Nanobody substitutions against a Latilactobacillus bacteriocin immunity protein

The target, a bacteriocin immunity protein from Latilactobacillus: MKNMPISRQQQIVTLLINLKYELSRQDSIELTTECIDNLTQPELNDFMINVALNQFLKEMTNLIGFEGLKLNQNAAEIVAQLKELSLKKTGRSPLSSLLFSSLFGNW

The starting binder, a nanobody: QVQLVETGGGLVQAGGSLRLSCVASGGNSIILGVGWFRQAPGKERDFVAGIIWFDGSAYYQDSVKGRFTISRDNAKNTVYLQMNSLKPEDTAVYYCKAVGASRDRGYERYDVWGRGTLVTVSS

A model of the two together, with the target as the first chain:
Amino acid sequence: MKNMPISRQQQIVTLLINLKYELSRQDSIELTTECIDNLTQPELNDFMINVALNQFLKEMTNLIGFEGLKLNQNAAEIVAQLKELSLKKTGRSPLSSLLFSSLFGNW
Amino acid sequence: QVQLVETGGGLVQAGGSLRLSCVASGGNSIILGVGWFRQAPGKERDFVAGIIWFDGSAYYQDSVKGRFTISRDNAKNTVYLQMNSLKPEDTAVYYCKAVGASRDRGYERYDVWGRGTLVTVSS
């Protein structure tokens, strides 16, 4: 039984892959990769997705706040979008618009 | 890695229509997005239209908006470009581009291009 739209899972995974592309510090890259692995498992439901995403955001916030991780502008925007997805969507910030320039360039 | 093949190009009169197809095959990659680009003789390759994979959102160059439509068929791993009201300035080689990532390479993002399909619009 599929309890979650596949598009939400793919949305989060897409953002994490693009976040990984923007990161340069190895611990942040490994954290992000681990989250991608967790979210690409079969038979995920919304609860499992939220737990994994929230754990990732907690760890990432710790790296930024207490362990000196600096994010470039693109990475910071992606983390902000992931945080919105961990909460109820407000419908105000289209995720696809954020990704367009990153995937296809400034055309 | 994923391989892309474009089909559907050809010769058409101005005002006519064509549908291009981009079929993705090979690899166990997560597709993040697919776009169409074109290159006219003596010009740089230029963006035409793109689709974000997870929700199907489409983006267009202003000069083709309202005339071209990008769409996808996930079951066939295919992206289409429906081109209507074609003009001689649409004459170009059309390329599809995919952006993907695979577990085997630690989810590093990569670009792949097709070989292109020629579209000629005669006046």
């Amino acid at each position: 039984m599929k309890n979650m739209p596949i598009s939400r899972q793919q949305q989060i995974v897409t953002l994490l892959i693009n976040l990984k592309y923007e990161l340069s510090r190895q611990d942040s890259i490994e954290l992000t990769t681990e989250c991608i692995d967790n979210l690409t498992q079969p038979e995920l439901n919304d609860f499992m997705i939220n737990v994994a995403l929230n754990q990732f955001l907690k760890e990432m916030t710790n790296l930024i706040g207490f362990e000196g991780l600096k994010l470039n502008q693109n990475a910071a925007e992606i983390v902000a979008q992931l945080k919105e997805l961990s909460l109820k969507k407000t419908g105000r910030s289209p995720l696809s618009s954020l990704l367009f320039s990153s995937l296809f360039g400034n055309w | 890695q994923v391989q892309l093949v474009e089909t559907g190009g050809g010769l058409v009169q101005a005002g006519g229509s064509l549908r291009l197809s981009c079929v993705a095959s090979g690899g166990n990659s997560i597709i993040l997005g697919v776009g169409w680009f074109r290159q006219a003789p003596g010009k740089e390759r230029d963006f035409v239209a793109g689709i974000i994979w997870f929700d199907g959102s489409a983006y267009y160059q202003d000069s083709v908006k309202g005339r071209f439509t990008i769409s996808r068929d996930n079951a066939k791993n295919t992206v289409y470009l429906q081109m209507n009201s074609l003009k001689p300035e649409d004459t170009a080689v059309y390329y599809c581009k995919a952006v993907g990532a695979s577990r085997d390479r630690g989810y590093e993002r990569y670009d792949v291009w097709g070989r292109g399909t020629l579209v000629t619009v005669s006046s």

The site is mostly helical. The target's Ile17, Leu99, Phe100, Leu103 and Phe104 offer hydrophobic surface, while its Asn18, Asp37, Ser96 and Ser102 offer polar partners. The nanobody meets them with its three binding loops, CDR1 to CDR3, and part of its framework. Numbering runs sequentially along each chain and follows no antibody scheme.

All structures and binding effects described here are computed predictions, not laboratory measurements. Each design is made from the running best, initially the starting nanobody, and its substitutions carry forward only if it improves on that design.

What do S57V and A101T do together? In CDR2, Ser57 hydrogen-bonds to target Ser96, and in CDR3, Ala101 rests against target Ile17.

Predicted affinity decreases. Both new residues touch the same partners as before, but valine cannot make the hydrogen bond, and binder Lys97 and Arg109 lose bonds too. These polar losses may explain the result, though neither substitution can be blamed alone.

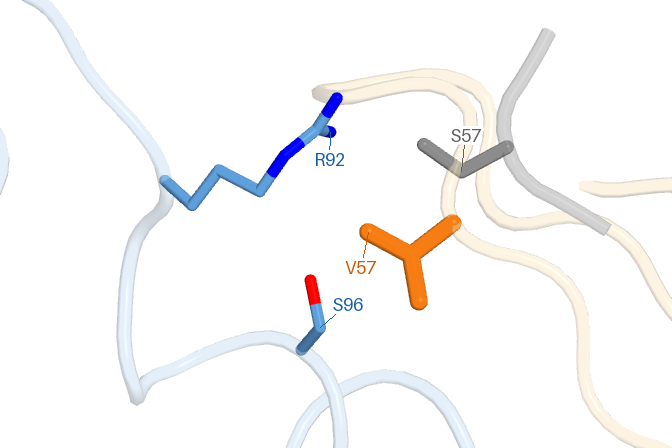
S57V beside target Arg92 and Ser96, with the old side chain gray, the new one orange and target residues blue. Only one of the repeated predictions is pictured each time, with dashes for its possible hydrogen bonds; the text goes by what most predictions agree on, which may be fewer bonds.

What follows from pairing Y59F with Y107S? Tyr59 in CDR2 bonds to the backbone of target Ser96 and Ser97 and touches Phe100. Tyr107 in CDR3 lies against target Thr33 and Ile36 and bonds to Asp37 and Thr40.

The pair decreases predicted affinity, and no reliable pose emerges. Removing one tyrosine's hydroxyl or the other's ring could each be responsible.

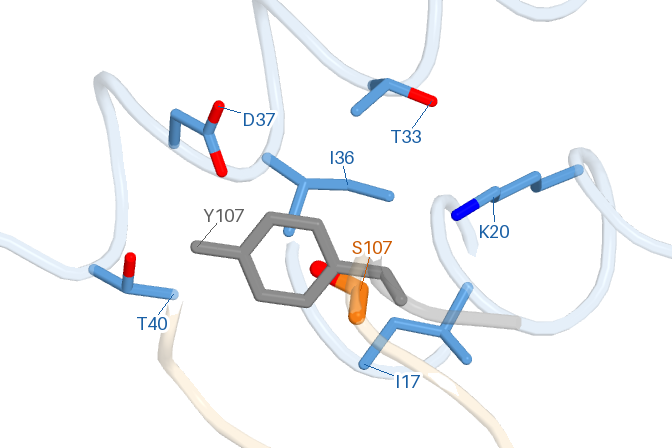
Y107S near target Thr33, Ile36, Asp37 and Thr40.

How does F54I fare? Phe54 in CDR2 contacts target Gln10, Gln11, Leu95 and Leu99.

Predicted affinity is about unchanged, so Phe54 stays. Isoleucine settles against target Ile6, Gln11, Thr14 and Leu15, and binder Arg72 and Asn74 bond to the backbone of target Met4. One set of contacts apparently replaces another of similar worth.

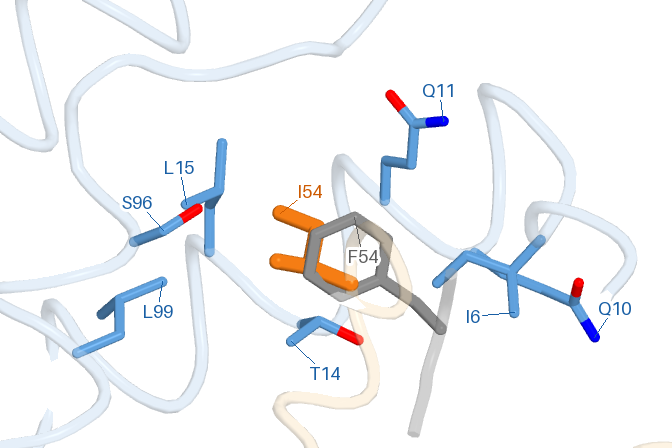
F54I among target Ile6, Gln11, Thr14 and Leu15.

What is the effect of R109F? Arg109 in CDR3 hydrogen-bonds to target Asn18 and Ser102 and lies against Tyr21 and Leu103.

Predicted affinity decreases sharply, and the binder cannot be placed with confidence. A phenyl ring offers hydrophobic surface but no hydrogen-bond donors, which probably leaves the polar partners unsatisfied.

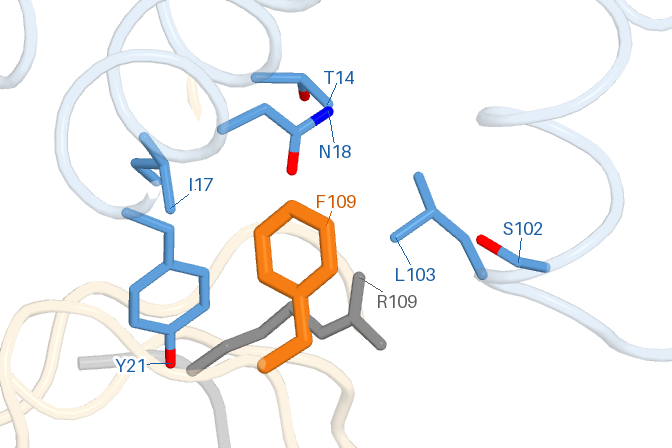
R109F near target Asn18, Tyr21, Ser102 and Leu103.

What happens with L32Y? Leu32 in CDR1 sits among target Thr14, Ile17 and Leu103.

There is a large decrease in predicted affinity, with no dependable pose. Tyrosine is longer, more rigid and more polar than leucine, and may not fit this largely nonpolar spot.

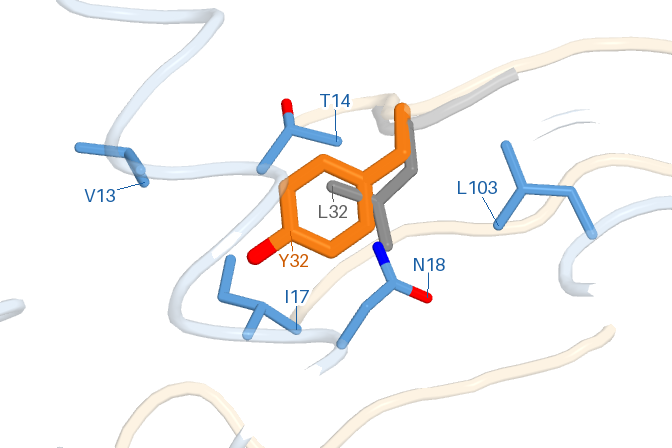
L32Y laid onto the earlier design's pose, near target Thr14, Ile17 and Leu103.

What does G50M do? Gly50 in CDR2 only grazes target Phe104.

Predicted affinity decreases greatly, and the pose becomes uncertain. Little contact need not mean spare room: methionine may crowd the target or neighboring binder residues.

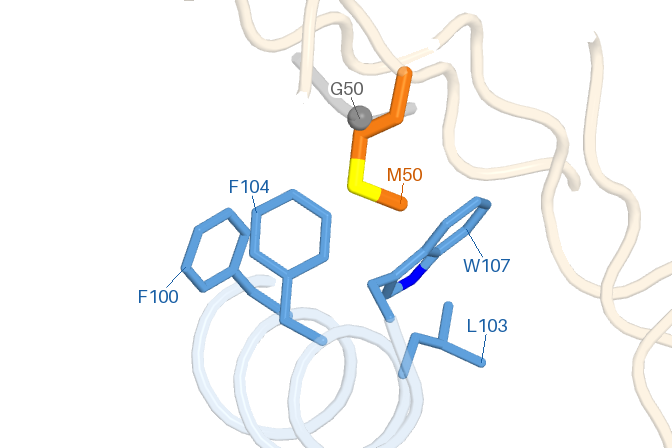
G50M facing target Phe100, Leu103, Phe104 and Trp107.

How do F54P and K97R act together? Phe54 lies against target Gln10, Gln11, Leu95 and Leu99, while Lys97 in CDR3 bonds to the backbone of target Leu103.

They decrease predicted affinity and leave no trustworthy pose. Proline may distort CDR2, or the bulkier arginine may fit poorly, but this design cannot separate the two.

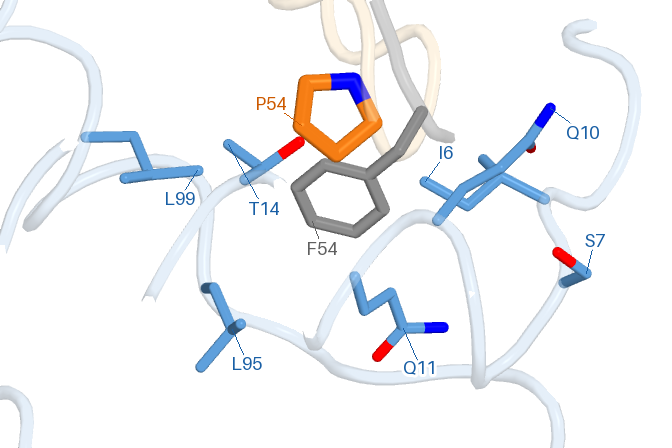
F54P near target Gln10, Gln11, Leu95 and Leu99.

What comes of R109E, which reverses the charge of the binder residue bonded to target Asn18 and Ser102?

A steep decrease in predicted affinity follows, without a reliable pose. Glutamate is shorter and cannot donate hydrogen bonds as arginine does, so it probably cannot maintain that network.

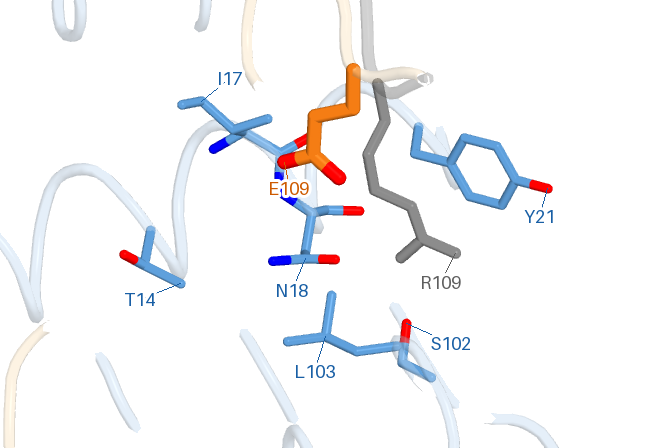
R109E laid onto the earlier design's pose, near target Asn18, Tyr21 and Ser102.

What about G33Y with R109K? Gly33 in CDR1 lightly brushes target Leu103 and Phe104, and Arg109 links target Asn18 and Ser102.

Predicted affinity decreases sharply, and the binder's placement is unresolved. Lysine keeps the charge but lacks arginine's broad array of donors, while tyrosine adds bulk where there was none. Either could account for the loss.

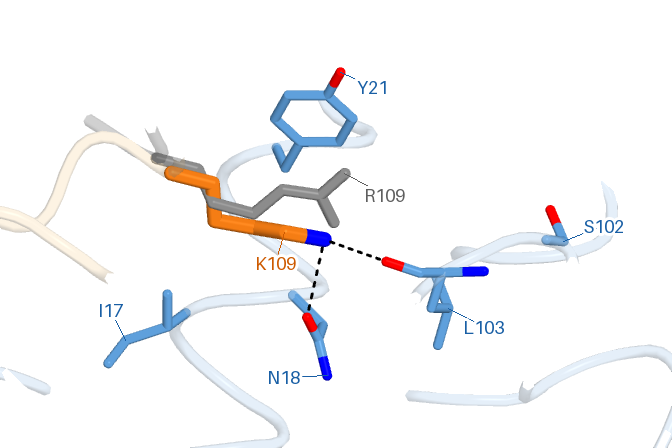
R109K beside target Asn18, Tyr21 and Ser102.

Does D55N alter the prediction? Asp55 in CDR2 hydrogen-bonds to target Ser96.

Predicted affinity holds roughly steady, and the starting nanobody remains the running best. Asparagine gives up the bond and touches target Ile6, suggesting that neither this bond nor the negative charge is essential.

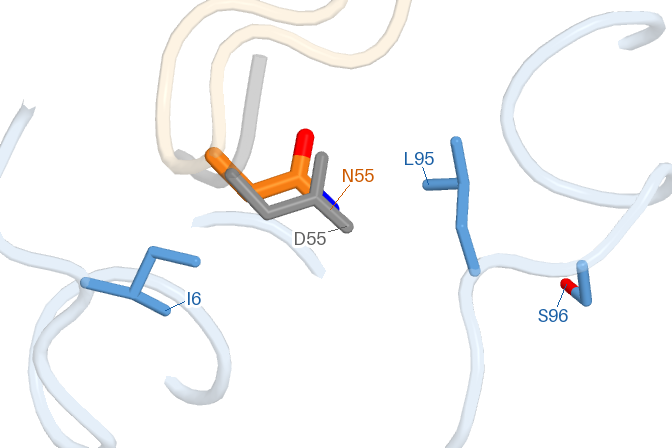
D55N with target Ile6, Leu95 and Ser96.

What results from F54Y, which adds a hydroxyl to the ring touching target Gln10, Gln11, Leu95 and Leu99?

Predicted affinity increases, and this design becomes the running best. Tyr54 contacts target Gln11, Leu15 and Leu99, makes a backbone hydrogen bond with Gln11, and also bonds to Gln81. The bonds to target Met4 reappear, but they accompanied F54I without a gain. The likelier explanation is a ring that keeps its packing while reaching a polar partner.

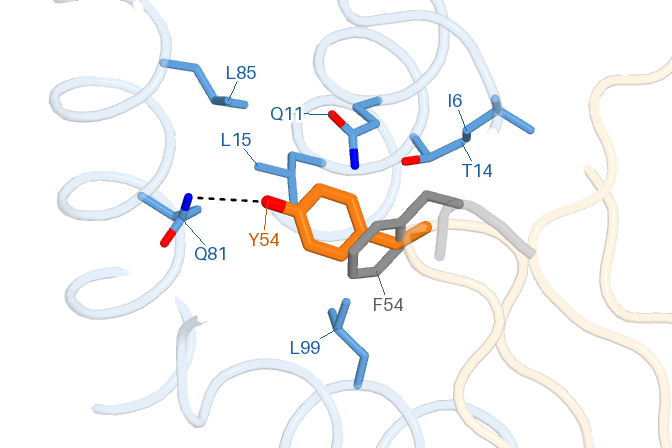
F54Y near target Gln11, Leu15, Gln81 and Leu99, with the old binder laid onto the new pose.

What does adding W53Y do? Trp53 in CDR2 makes only glancing contact with target Ile6.

It increases predicted affinity, so Tyr53 joins Tyr54 in the running best. The new ring is just as marginal against Ile6. Elsewhere, binder Lys97 gains contact with target Phe104 and binder Ile52 loses target Leu99. These contacts do not clearly explain the gain.

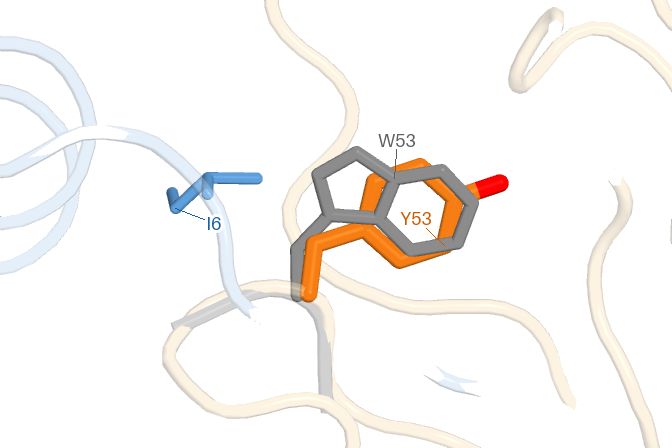
W53Y beside target Ile6.

How does the binder respond to A101I, at the small CDR3 residue resting on target Ile17?

Predicted affinity decreases greatly, with no credible pose. The space probably cannot take a branched side chain, which would also fit the earlier paired design containing A101T.

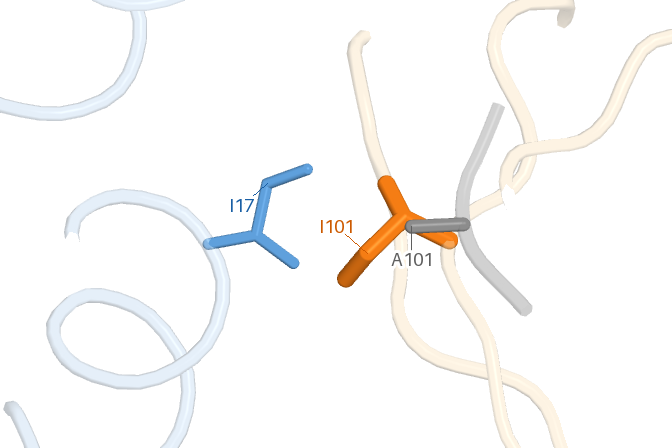
A101I beside target Ile17.

What does L32K do at the binder's contact with target Thr14, Ile17 and Leu103?

The decrease in predicted affinity is large, and the complex is no longer confidently modelled. Burying a charge against hydrophobic side chains is the likely cost.

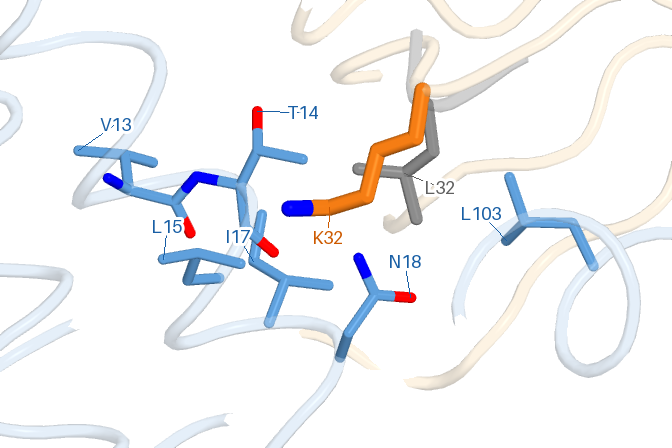
L32K laid onto the earlier design's pose, near target Thr14, Ile17 and Leu103.

How does Y107I compare? Binder Tyr107 touches target Thr33 and Ile36 while bonding to Asp37 and Thr40.

Predicted affinity decreases steeply. Isoleucine retains target Ile36 and makes a backbone hydrogen bond with Lys20, but loses Thr33, Asp37 and Thr40. Hydrophobicity without reach or a donor seems insufficient here.

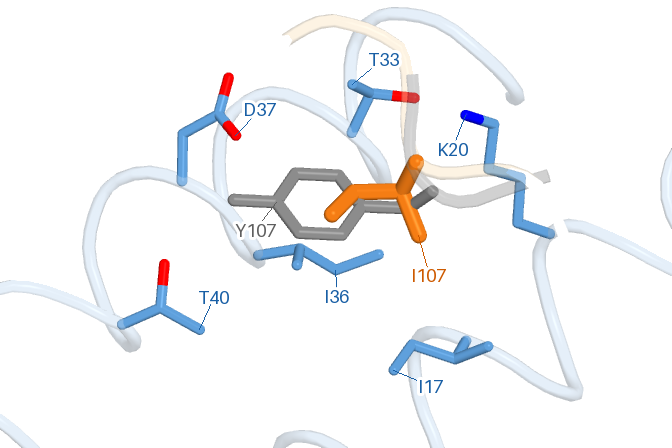
Y107I near target Lys20, Ile36, Asp37 and Thr40.

What happens when L32S shortens the side chain lying among target Thr14, Ile17 and Leu103?

Predicted affinity decreases sharply. Serine reaches only Leu103, and the salt bridge from binder Arg103 to target Asp37 disappears as well. Taken with tyrosine and lysine, this suggests that the position needs both leucine's size and its nonpolar character.

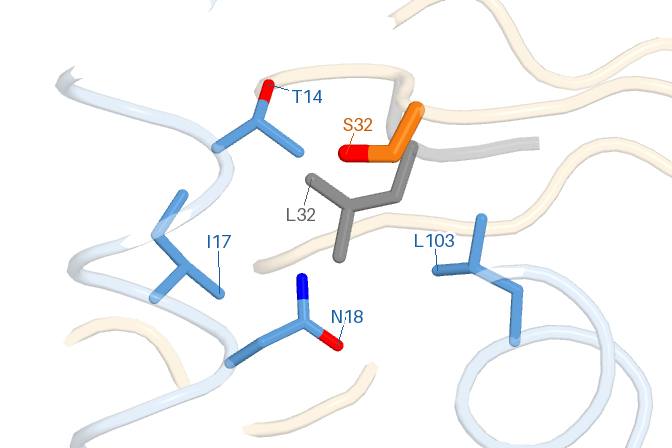
L32S with target Thr14, Ile17 and Leu103.

What do S57T and Y107W do together? Binder Ser57 bonds to target Ser96, and binder Tyr107 spans target Thr33, Ile36, Asp37 and Thr40.

Predicted affinity increases, and both enter the running best. Thr57 keeps the Ser96 bond and adds packing there. Binder Trp107 still bonds to target Asp37 and lies across Ile17, Lys20, Ile36 and Thr40, while binder Arg103 gains a bond to Thr40. Each substitution plausibly helps by adding surface while retaining a donor, but neither is tested alone.

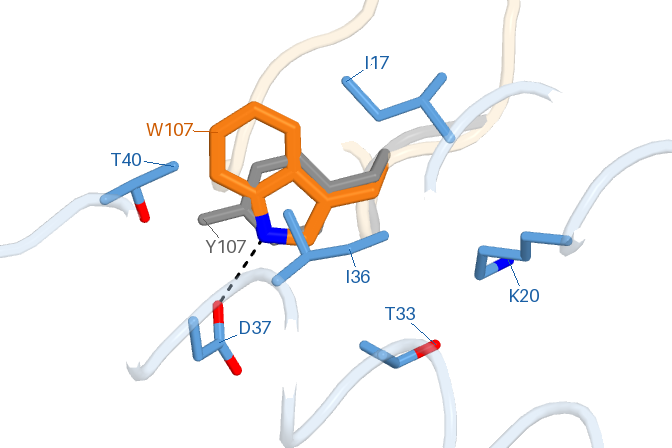
Y107W among target Ile17, Lys20, Ile36, Asp37 and Thr40.

What is the result of R109T? Binder Arg109 now rests on target Ile17 and Tyr21, still bonded to Asn18 and Ser102.

Predicted affinity decreases greatly, so Arg109 stays. Threonine scarcely reaches Ile17 and Tyr21 and makes none of the hydrogen bonds, probably because it is too short.

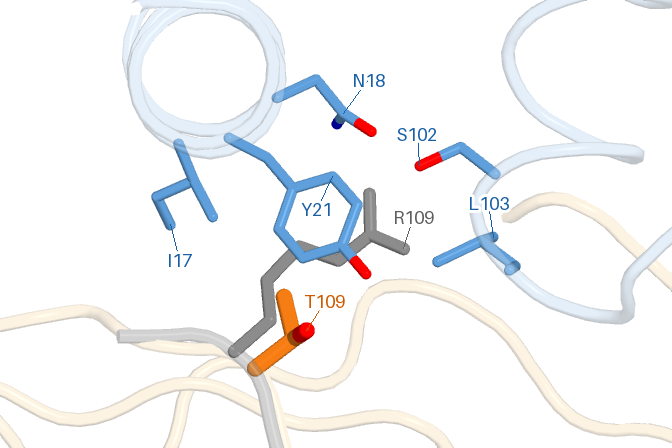
R109T near target Ile17, Asn18, Tyr21 and Ser102.

The best design overall carries W53Y, F54Y, S57T and Y107W, with a confidently modelled interface and a large increase in predicted affinity over the start.

Its sequence: QVQLVETGGGLVQAGGSLRLSCVASGGNSIILGVGWFRQAPGKERDFVAGIIYYDGTAYYQDSVKGRFTISRDNAKNTVYLQMNSLKPEDTAVYYCKAVGASRDRGWERYDVWGRGTLVTVSS

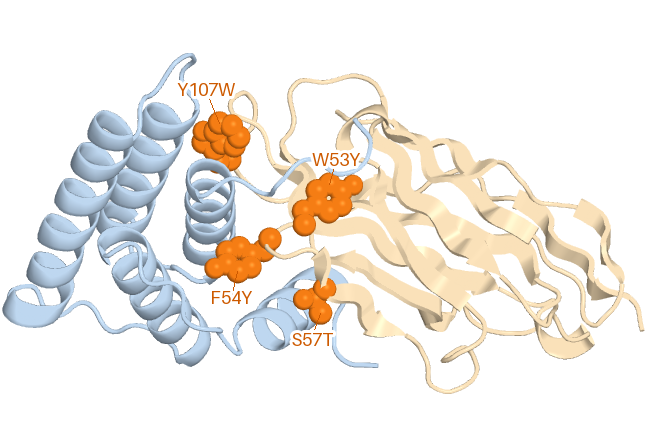
The final complex, with the target pale blue, the binder pale orange and the side chains that differ from the start as orange spheres.

The predictions favor a binder that covers the target's hydrophobic surface closely: Leu32 and Ala101 against target Ile17, Leu32 and Val99 against target Leu103, and Phe37, Phe47 and Ile52 over target Phe100 and Phe104. The roles of Val99, Phe37, Phe47 and Ile52 rest on modelled contacts alone.

Around this core, they favor side chains that both pack and hydrogen-bond. These are arginine at binder position 109 for target Asn18 and Ser102, tyrosine at 54 for target Gln81, and a large aromatic donor at 107 for target Asp37. Tryptophan there is supported jointly with threonine at 57, which serves target Ser96. Tyrosine is also preferred to tryptophan at 53, for unclear reasons, while 55 tolerates asparagine.

The predictions argue against adding bulk at binder Gly50 or Ala101, putting polar or charged residues in place of Leu32, replacing Arg109, or giving up the aromatic donor at 107.